Refining a helical minibinder against a YolD-like protein

A glutamate stands out on a loop of the target, a YolD-like protein from Bacillaceae, offering a charged tip, a stem to pack against and a backbone open to hydrogen bonding. Around it lie strands, a helix end and the tail of the chain. The binder is a 68-residue minibinder that meets this surface with two helices. All structures and binding effects here are predictions from scoring modelled complexes, not measurements.

Target sequence: MIRDRGTKKWTASFMMPEHIRELKKMMNEANKQPRPVLDEMEIEEMERLLQKSLMQGTLLQVTTWKGGFFNKKVCQVVQIDLVAKTIAFQDELQSKFKTPYFNITSVTEMNSY

Starting binder sequence: QSLEEQIEQIIHNFLLFLRRSIPAIIRRGAEEGWSPEEVARRIRDVARDLARFYGRQIRNAIEAALNQ

The two are predicted to dock like this:
Amino acid sequence: MIRDRGTKKWTASFMMPEHIRELKKMMNEANKQPRPVLDEMEIEEMERLLQKSLMQGTLLQVTTWKGGFFNKKVCQVVQIDLVAKTIAFQDELQSKFKTPYFNITSVTEMNSY
Amino acid sequence: QSLEEQIEQIIHNFLLFLRRSIPAIIRRGAEEGWSPEEVARRIRDVARDLARFYGRQIRNAIEAALNQ
Repeated sequence: MIRDRGTKKWTASFMMPEHIRELKKMMNEANKQPRPVLDEMEIEEMERLLQKSLMQGTLLQVTTWKGGFFNKKVCQVVQIDLVAKTIAFQDELQSKFKTPYFNITSVTEMNSY
Repeated sequence: QSLEEQIEQIIHNFLLFLRRSIPAIIRRGAEEGWSPEEVARRIRDVARDLARFYGRQIRNAIEAALNQ
């Protein structure tokens, strides 16, 4: 935390950390969105693109949903784990992350133009 | 899909990923206060890692074609 803000430091001191966390929690609950319902064709296309990325390194935009929130990342598939039901990705910075199948809600190909 | 077409797709994916990665590293370096030397090193490391990854994809495609 930046140490000295003068008036901002004083204001931050009046807002106890517990009150800030409660305010953030309320805003998060208000902003939650339901998981989209995917039809069979959408699921099949996502599976095709994920497999293509695993085999050819195709760059994808992957949208995940978790706990009411969407996250988008540009990445490629490194591994599909059929036992754990997870997919390992790496992003543009070569940072790796794993995602359960259920959390993946959209996949688009970056070079589809 | 022919081997030539597969290799062309792999090369395209490599260049696309590299083209996106370099600006991403530069933006992260600006946010994190990295020196120019640190930015250059990270670009070299990512380029090396990408070349290794896509080289494996090309090798796998060649091996699959030779085993048919």

That glutamate is target Glu92, and at the start it contacts Phe17, Arg20 and Ser21 of the binder's first helix. Each mutant is built on the best design so far, called the reference, and compared with it. Mutations are always in the binder.

The first mutant changes Ile25 to Arg, where the first helix rests against target Leu93. The calculation disfavors it. No reliable binding pose emerges, but a long, charged side chain is plausibly a poor partner for leucine.

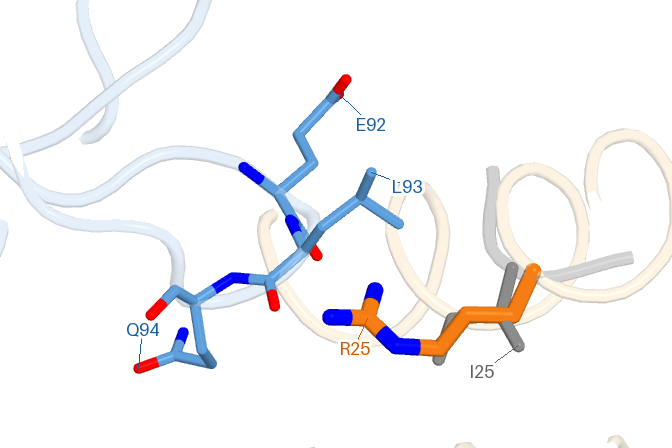
Ile25 to Arg, laid onto the reference pose near target Glu92, Leu93 and Gln94, with the old side chain gray, the new one orange and target residues blue. These views use one predicted model apiece and draw its polar contacts as dashes; the description keeps to bonds found in a majority of the models.

Next come His12 to Thr, Phe17 to Tyr and Ile25 to Val. His12 grazes target Asn111, Phe17 lies against target Leu59, Gln76, Asp91 and Glu92, and Ile25 meets target Leu93. This mutant is inferior by the score, and its placement is uncertain. A hydroxyl may fit badly at the closely surrounded position 17, though any of the three mutations could be responsible.

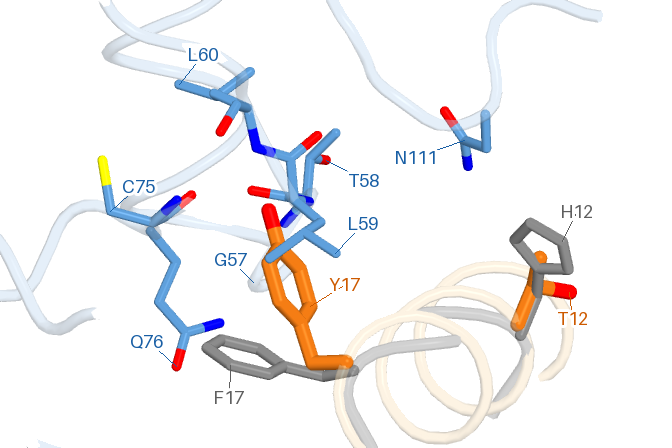
Phe17 to Tyr and His12 to Thr, laid onto the reference pose near target Leu59, Gln76 and Asn111.

Another mutant combines His12 to Asn, Ala24 to Ser and Tyr54 to Phe. The first two residues touch the target only lightly, while Tyr54, on the second helix, hydrogen-bonds to target Gln76 and the backbone of target Gly57. The modelled interaction gets weaker, again without a dependable pose. Losing the tyrosine hydroxyl is a possible cause, but it is not tested alone.

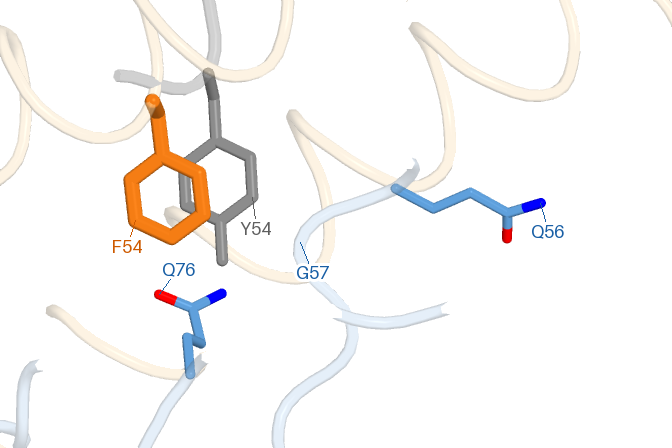
Tyr54 to Phe, with target Gln56, Gly57 and Gln76.

Gln57 to Leu alters a second-helix residue that just brushes target Leu54, Met55 and Gln56. The modelled interface improves greatly, and this becomes the reference. Leu57 packs against target Gln56, as does binder Ile10, and Phe17 reaches target Gln90, although Tyr54 loses its bond to target Gln76. A nonpolar side chain probably settles against this helix end more readily than an amide that had no steady hydrogen bond to the target.

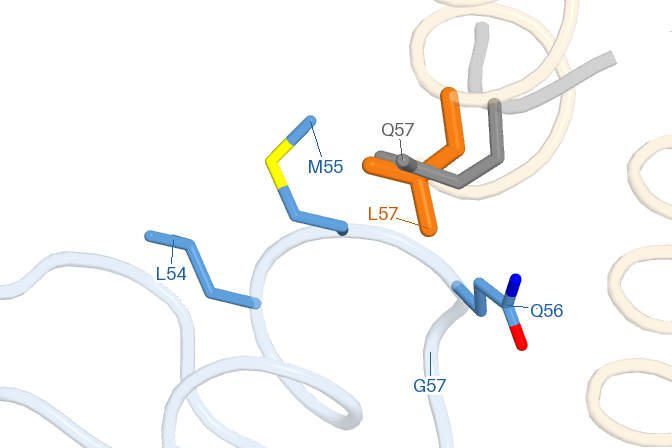
Gln57 to Leu, with target Leu54, Met55, Gln56 and Gly57.

Pro23 to Arg, Phe53 to Arg and Leu57 to Phe follow together. Pro23 has no lasting target contact, Phe53 lies on target Gln76 and Val78, and Leu57 on target Gln56. The combination is predicted to stabilize the complex, and all three are carried forward. Arg53 hydrogen-bonds to target Gln76, Gln90 and Gln94, Phe57 spreads over target Met55, Gln56 and Gly57, and Arg23 finds no steady partner. Polar pairing, broader packing and a helix freed of a proline could each contribute.

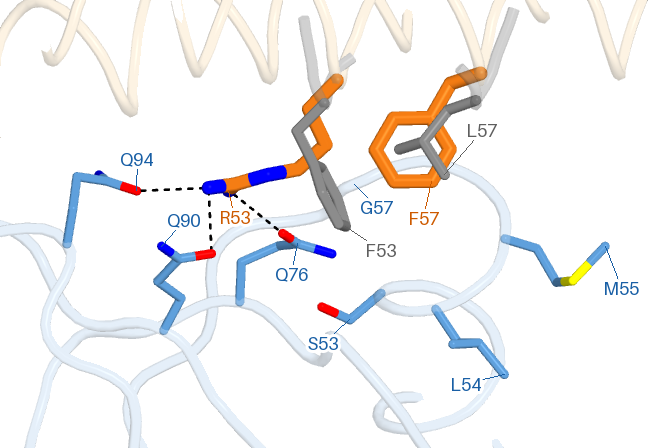
Leu57 to Phe and Phe53 to Arg, with target Met55, Gly57, Gln76, Gln90 and Gln94.

Ala24 to Gly removes a methyl group that now sits against target Leu93. The modelled interaction gets much weaker. Glycine hardly reaches the leucine and also makes helices more flexible, so this small deletion may cost both packing and local order.

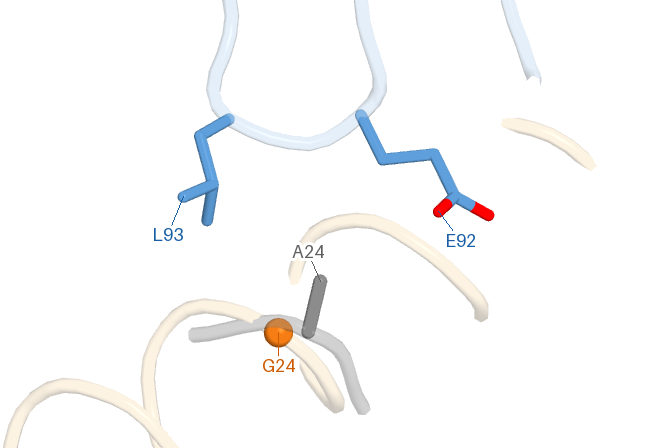
Ala24 to Gly, with target Glu92 and Leu93.

Ser21 to Glu replaces the hydroxyl that bonds to the backbone of target Glu92. The calculation strongly disfavors the mutant, and the binder has no trustworthy position on the target. A larger, negative side chain probably fits poorly so close to target Asp91 and Glu92.

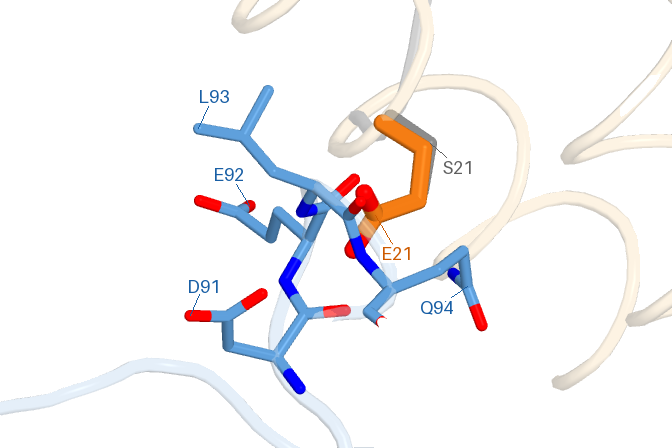
Ser21 to Glu, laid onto the reference pose beside target Asp91, Glu92, Leu93 and Gln94.

Ile25 to Leu is paired with Arg53 to Asp. Ile25 by now only skims target Leu93, while Arg53 bonds to the three target glutamines. The score is essentially unchanged, and the reference stays. Leu25 packs on target Leu93, and Asp53 keeps a bond only to target Gln90. Either the effects offset each other, or the arginine's positive charge and extra bonds matter little.

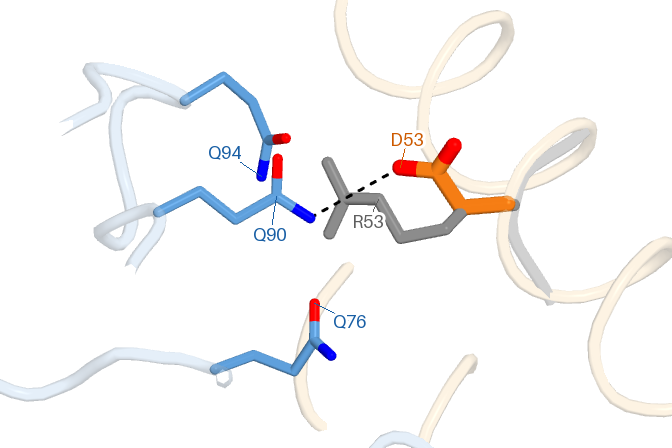
Arg53 to Asp, with target Gln76, Gln90 and Gln94.

The next mutant carries Asp49 to Asn and Phe57 to Leu. Asp49 is in marginal contact with target Gln90 and Gln94, and Phe57 covers target Met55, Gln56 and Gly57. The modelled interface deteriorates. Asn49 remains peripheral, and Leu57 only brushes the surface that the ring covered. This suggests that the broader aromatic side chain suits position 57, though the mutation at 49 may share the blame.

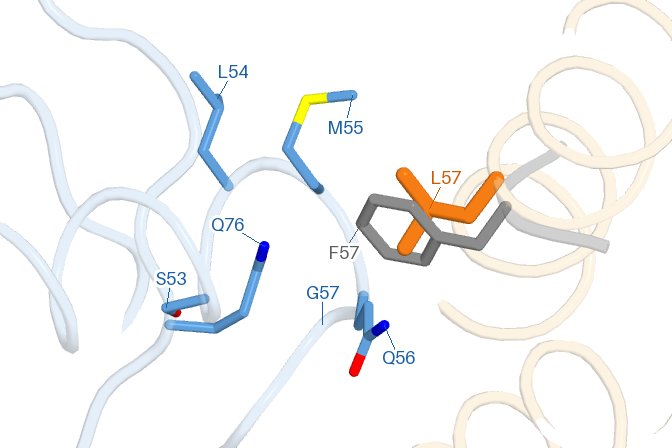
Phe57 to Leu, with target Leu54, Met55, Gln56 and Gly57.

Arg19 to Phe and Arg53 to Gln alter a residue lying against target Tyr113 and the partner of the three target glutamines. The result is superior by the score and becomes the reference. Phe19 also packs on target Tyr113, while Gln53 bonds only to target Gln76. Binder Arg20 gains packing with target Met110 and a bond to the backbone of target Ser112. Ring-to-ring contact may help organize the target's tail, but the two mutations cannot be credited separately.

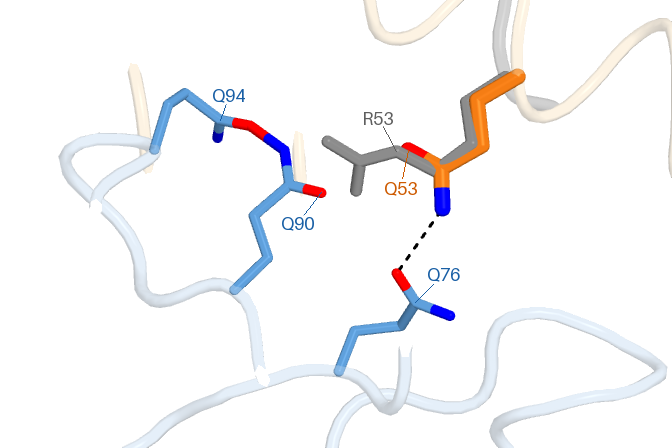
Arg53 to Gln, with target Gln76, Gln90 and Gln94.

Phe19 to Met comes with Arg20 to Lys. Phe19 rests on target Tyr113, and Arg20 forms a salt bridge with target Glu92 while bonding to the backbone of target Ser112 and Tyr113. The pair is predicted to destabilize the complex. Met19 has no persistent contact, and Lys20 lies against target Leu59 and Glu92 without the bridge or the backbone bonds. Charge alone seems insufficient, perhaps because lysine lacks the branched tip that lets arginine engage several partners.

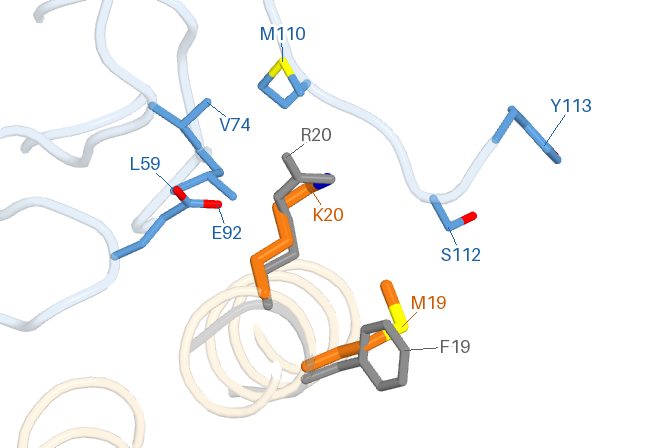
Arg20 to Lys and Phe19 to Met, with target Glu92, Met110, Ser112 and Tyr113.

Asn13 to Glu and Ile25 to Phe are tried together. Asn13 bonds to the backbone of target Gln56 and packs on target Gly57 and Thr58, while Ile25 grazes target Leu93. The modelled interaction gets weaker. Phe25 packs on that leucine, but Glu13 trades the original bond for one to the backbone of target Leu59 and sits near target Glu109. Repulsion between the two acids is a plausible cause.

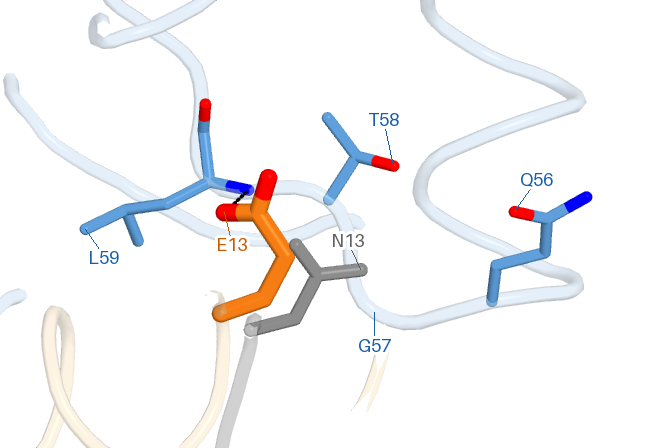
Asn13 to Glu, with target Gln56, Gly57, Thr58 and Leu59.

His12 to Gln and Val46 to Gln change a residue at the fringe of the target's tail and one resting on target Gln94. The calculation shows no real preference, so neither is kept. Gln12 has no steady contact, while Gln46 packs on target Leu93 and makes a backbone hydrogen bond with target Gln94. Binder Ser21 loses its bond to that glutamine, so gains and losses may cancel.

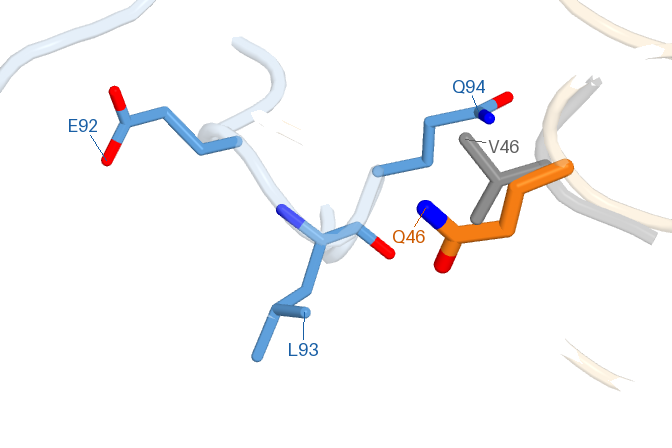
Val46 to Gln, with target Glu92, Leu93 and Gln94.

Leu16 to Phe enlarges a side chain lodged among target Leu59, Asn111 and Tyr113. The modelled interface deteriorates sharply. Phe16 contacts target Leu59, Met110 and Asn111, but neither it nor Phe19 packs on target Tyr113, and Arg20 loses target Met110 and Ser112. The ring appears to crowd the tail away from its other binder partners.

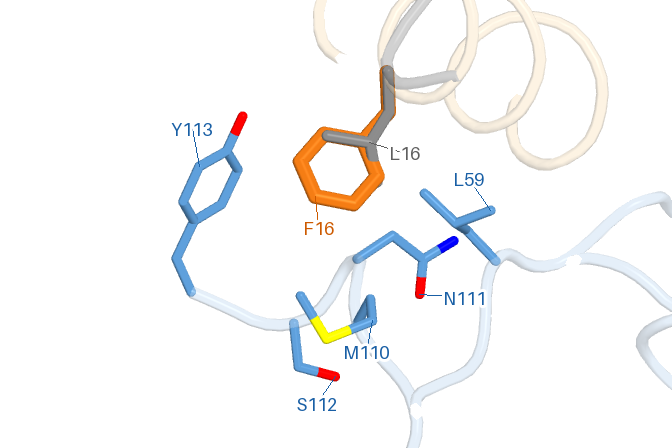
Leu16 to Phe, with target Leu59, Met110, Asn111, Ser112 and Tyr113.

Leu15 to Phe accompanies Ser21 to Val. Leu15 scarcely reaches target Tyr113, whereas Ser21 bonds to target Gln94 and the backbone of target Glu92. By the score, this mutant is far inferior. Phe15 stays at the margin, and Val21 packs on target Glu92 with neither hydrogen bond. Swapping a small hydroxyl for a branched hydrocarbon is the likelier cause.

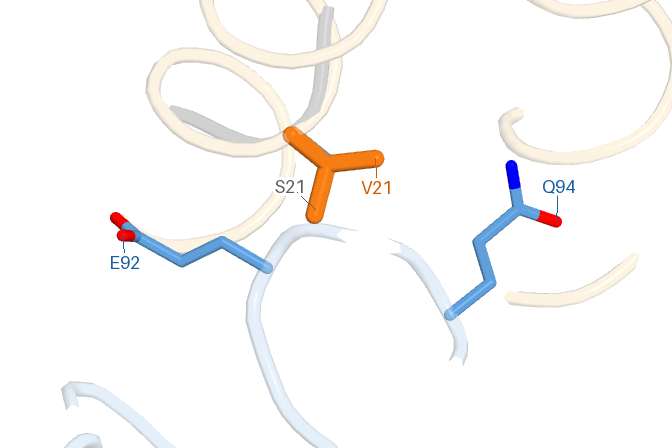
Ser21 to Val, with target Glu92 and Gln94.

Asn13 to Trp substitutes the largest side chain for the amide that bonds to the backbone of target Gln56. It is predicted to destabilize the complex severely, and no convincing pose is found. The indole is probably too bulky for a place so close to the backbone of target Gly57 and Thr58.

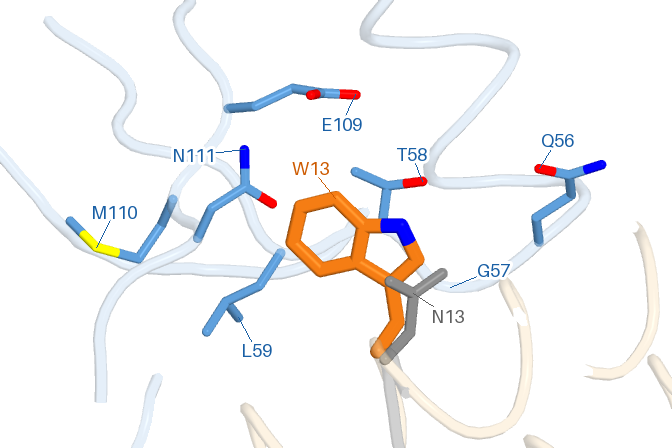
Asn13 to Trp, laid onto the reference pose near target Gln56, Gly57, Thr58 and Glu109.

Gln6 to Ser, Ser21 to Thr and Gln53 to Leu form the next mutant. Gln6 brushes target Gln56, Ser21 bonds to target Glu92 and Gln94, and Gln53 bonds to target Gln76. The modelled interaction gets far weaker. Ser6 remains peripheral, Thr21 keeps only the bond to the backbone of target Glu92, and Leu53 makes little contact. The extra methyl at 21 may crowd the loop, or the lost polar group at 53 may matter, or both.

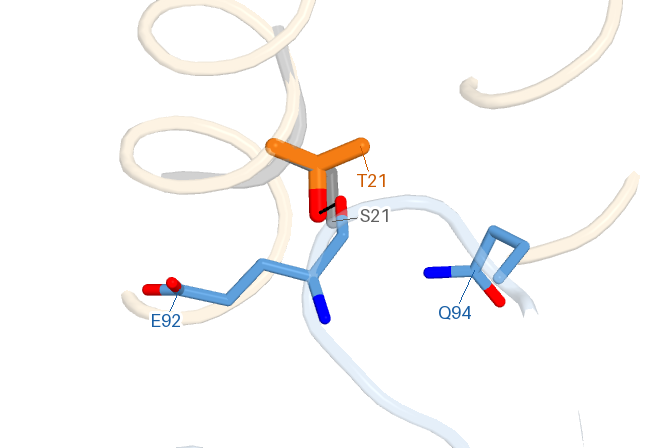
Ser21 to Thr, with target Glu92 and Gln94.

Phe19 to Arg, Arg20 to Tyr and Gln53 to Arg affect the ring on target Tyr113, the link between target Glu92 and the tail, and the bond to target Gln76. The calculation disfavors the combination. Arg53 again bonds to all three target glutamines, but Arg19 hardly meets the tail, and Tyr20 packs on target Leu59, Glu92 and Met110 with no salt bridge or backbone bonds. Since the other two mutations restore an earlier reference, the setback relative to the present one may partly reflect that reversal, alongside the loss of Arg20.

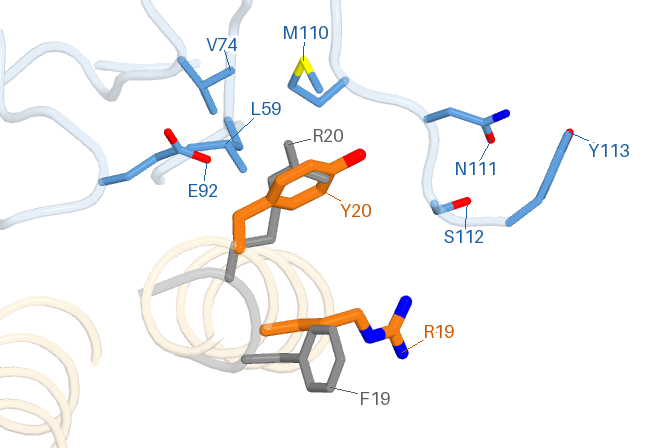
Arg20 to Tyr and Phe19 to Arg, with target Leu59, Glu92, Met110, Ser112 and Tyr113.

Leu16 to Ile reshapes the side chain between target Leu59, Asn111 and Tyr113. The modelled interaction is about as strong as before, and the reference is retained. Ile16 loses target Leu59 but keeps the other two contacts. Unlike phenylalanine, a side chain of leucine's size seems to leave room for the tail.

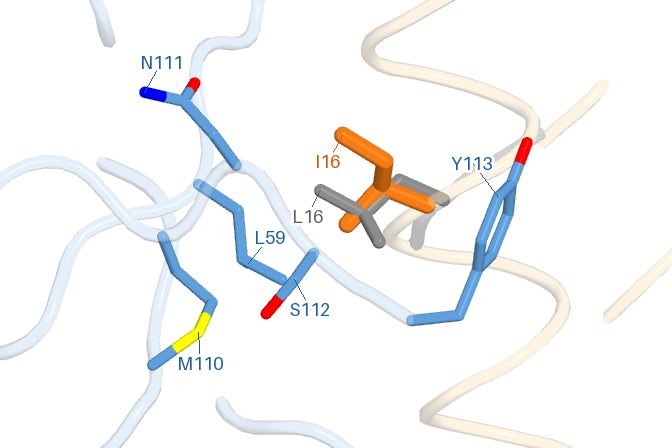
Leu16 to Ile, with target Leu59, Met110, Asn111, Ser112 and Tyr113.

The best design overall is the reference reached with Arg19 to Phe and Arg53 to Gln. Relative to the start, it carries Arg19 to Phe, Pro23 to Arg, Phe53 to Gln and Gln57 to Phe. It is far superior by the score, and its interface is predicted with confidence. In this model, Arg23 also bonds to the backbone of target Tyr113.

Final binder sequence: QSLEEQIEQIIHNFLLFLFRSIRAIIRRGAEEGWSPEEVARRIRDVARDLARQYGRFIRNAIEAALNQ

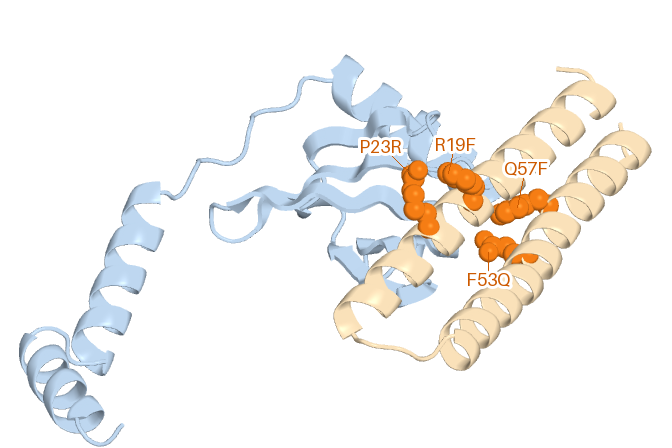
The whole final complex, with the target pale blue, the binder pale orange and the side chains that differ from the start as orange spheres.

For this target, the predictions favor a first helix with compact side chains where it approaches the loops: Asn13 at the backbone of target Gln56, Ser21 at the backbone of target Glu92, and Ala24 against target Leu93. Between them, Phe17 packs centrally and Arg20 links target Glu92 to the tail. Leucine or isoleucine at 16 and an aromatic ring at 19 suit target Tyr113. On the second helix, they favor a nonpolar residue at 57, apparently best as phenylalanine, with Tyr54 bonding to target Gly57 and a polar residue at 53 facing the target glutamines. The preferences at 17, 19, 20, 53 and 54, and for phenylalanine over leucine at 57, rest on combined mutations and are less certain.

The calculations argue against bulky rings at 13 and 16, acids at 13 and 21, glycine at 24 and arginine at 25. Every mutant that replaces Ser21 or Arg20 is also disfavored, so the hydrogen bonds and salt bridge around target Glu92 are the features to preserve first.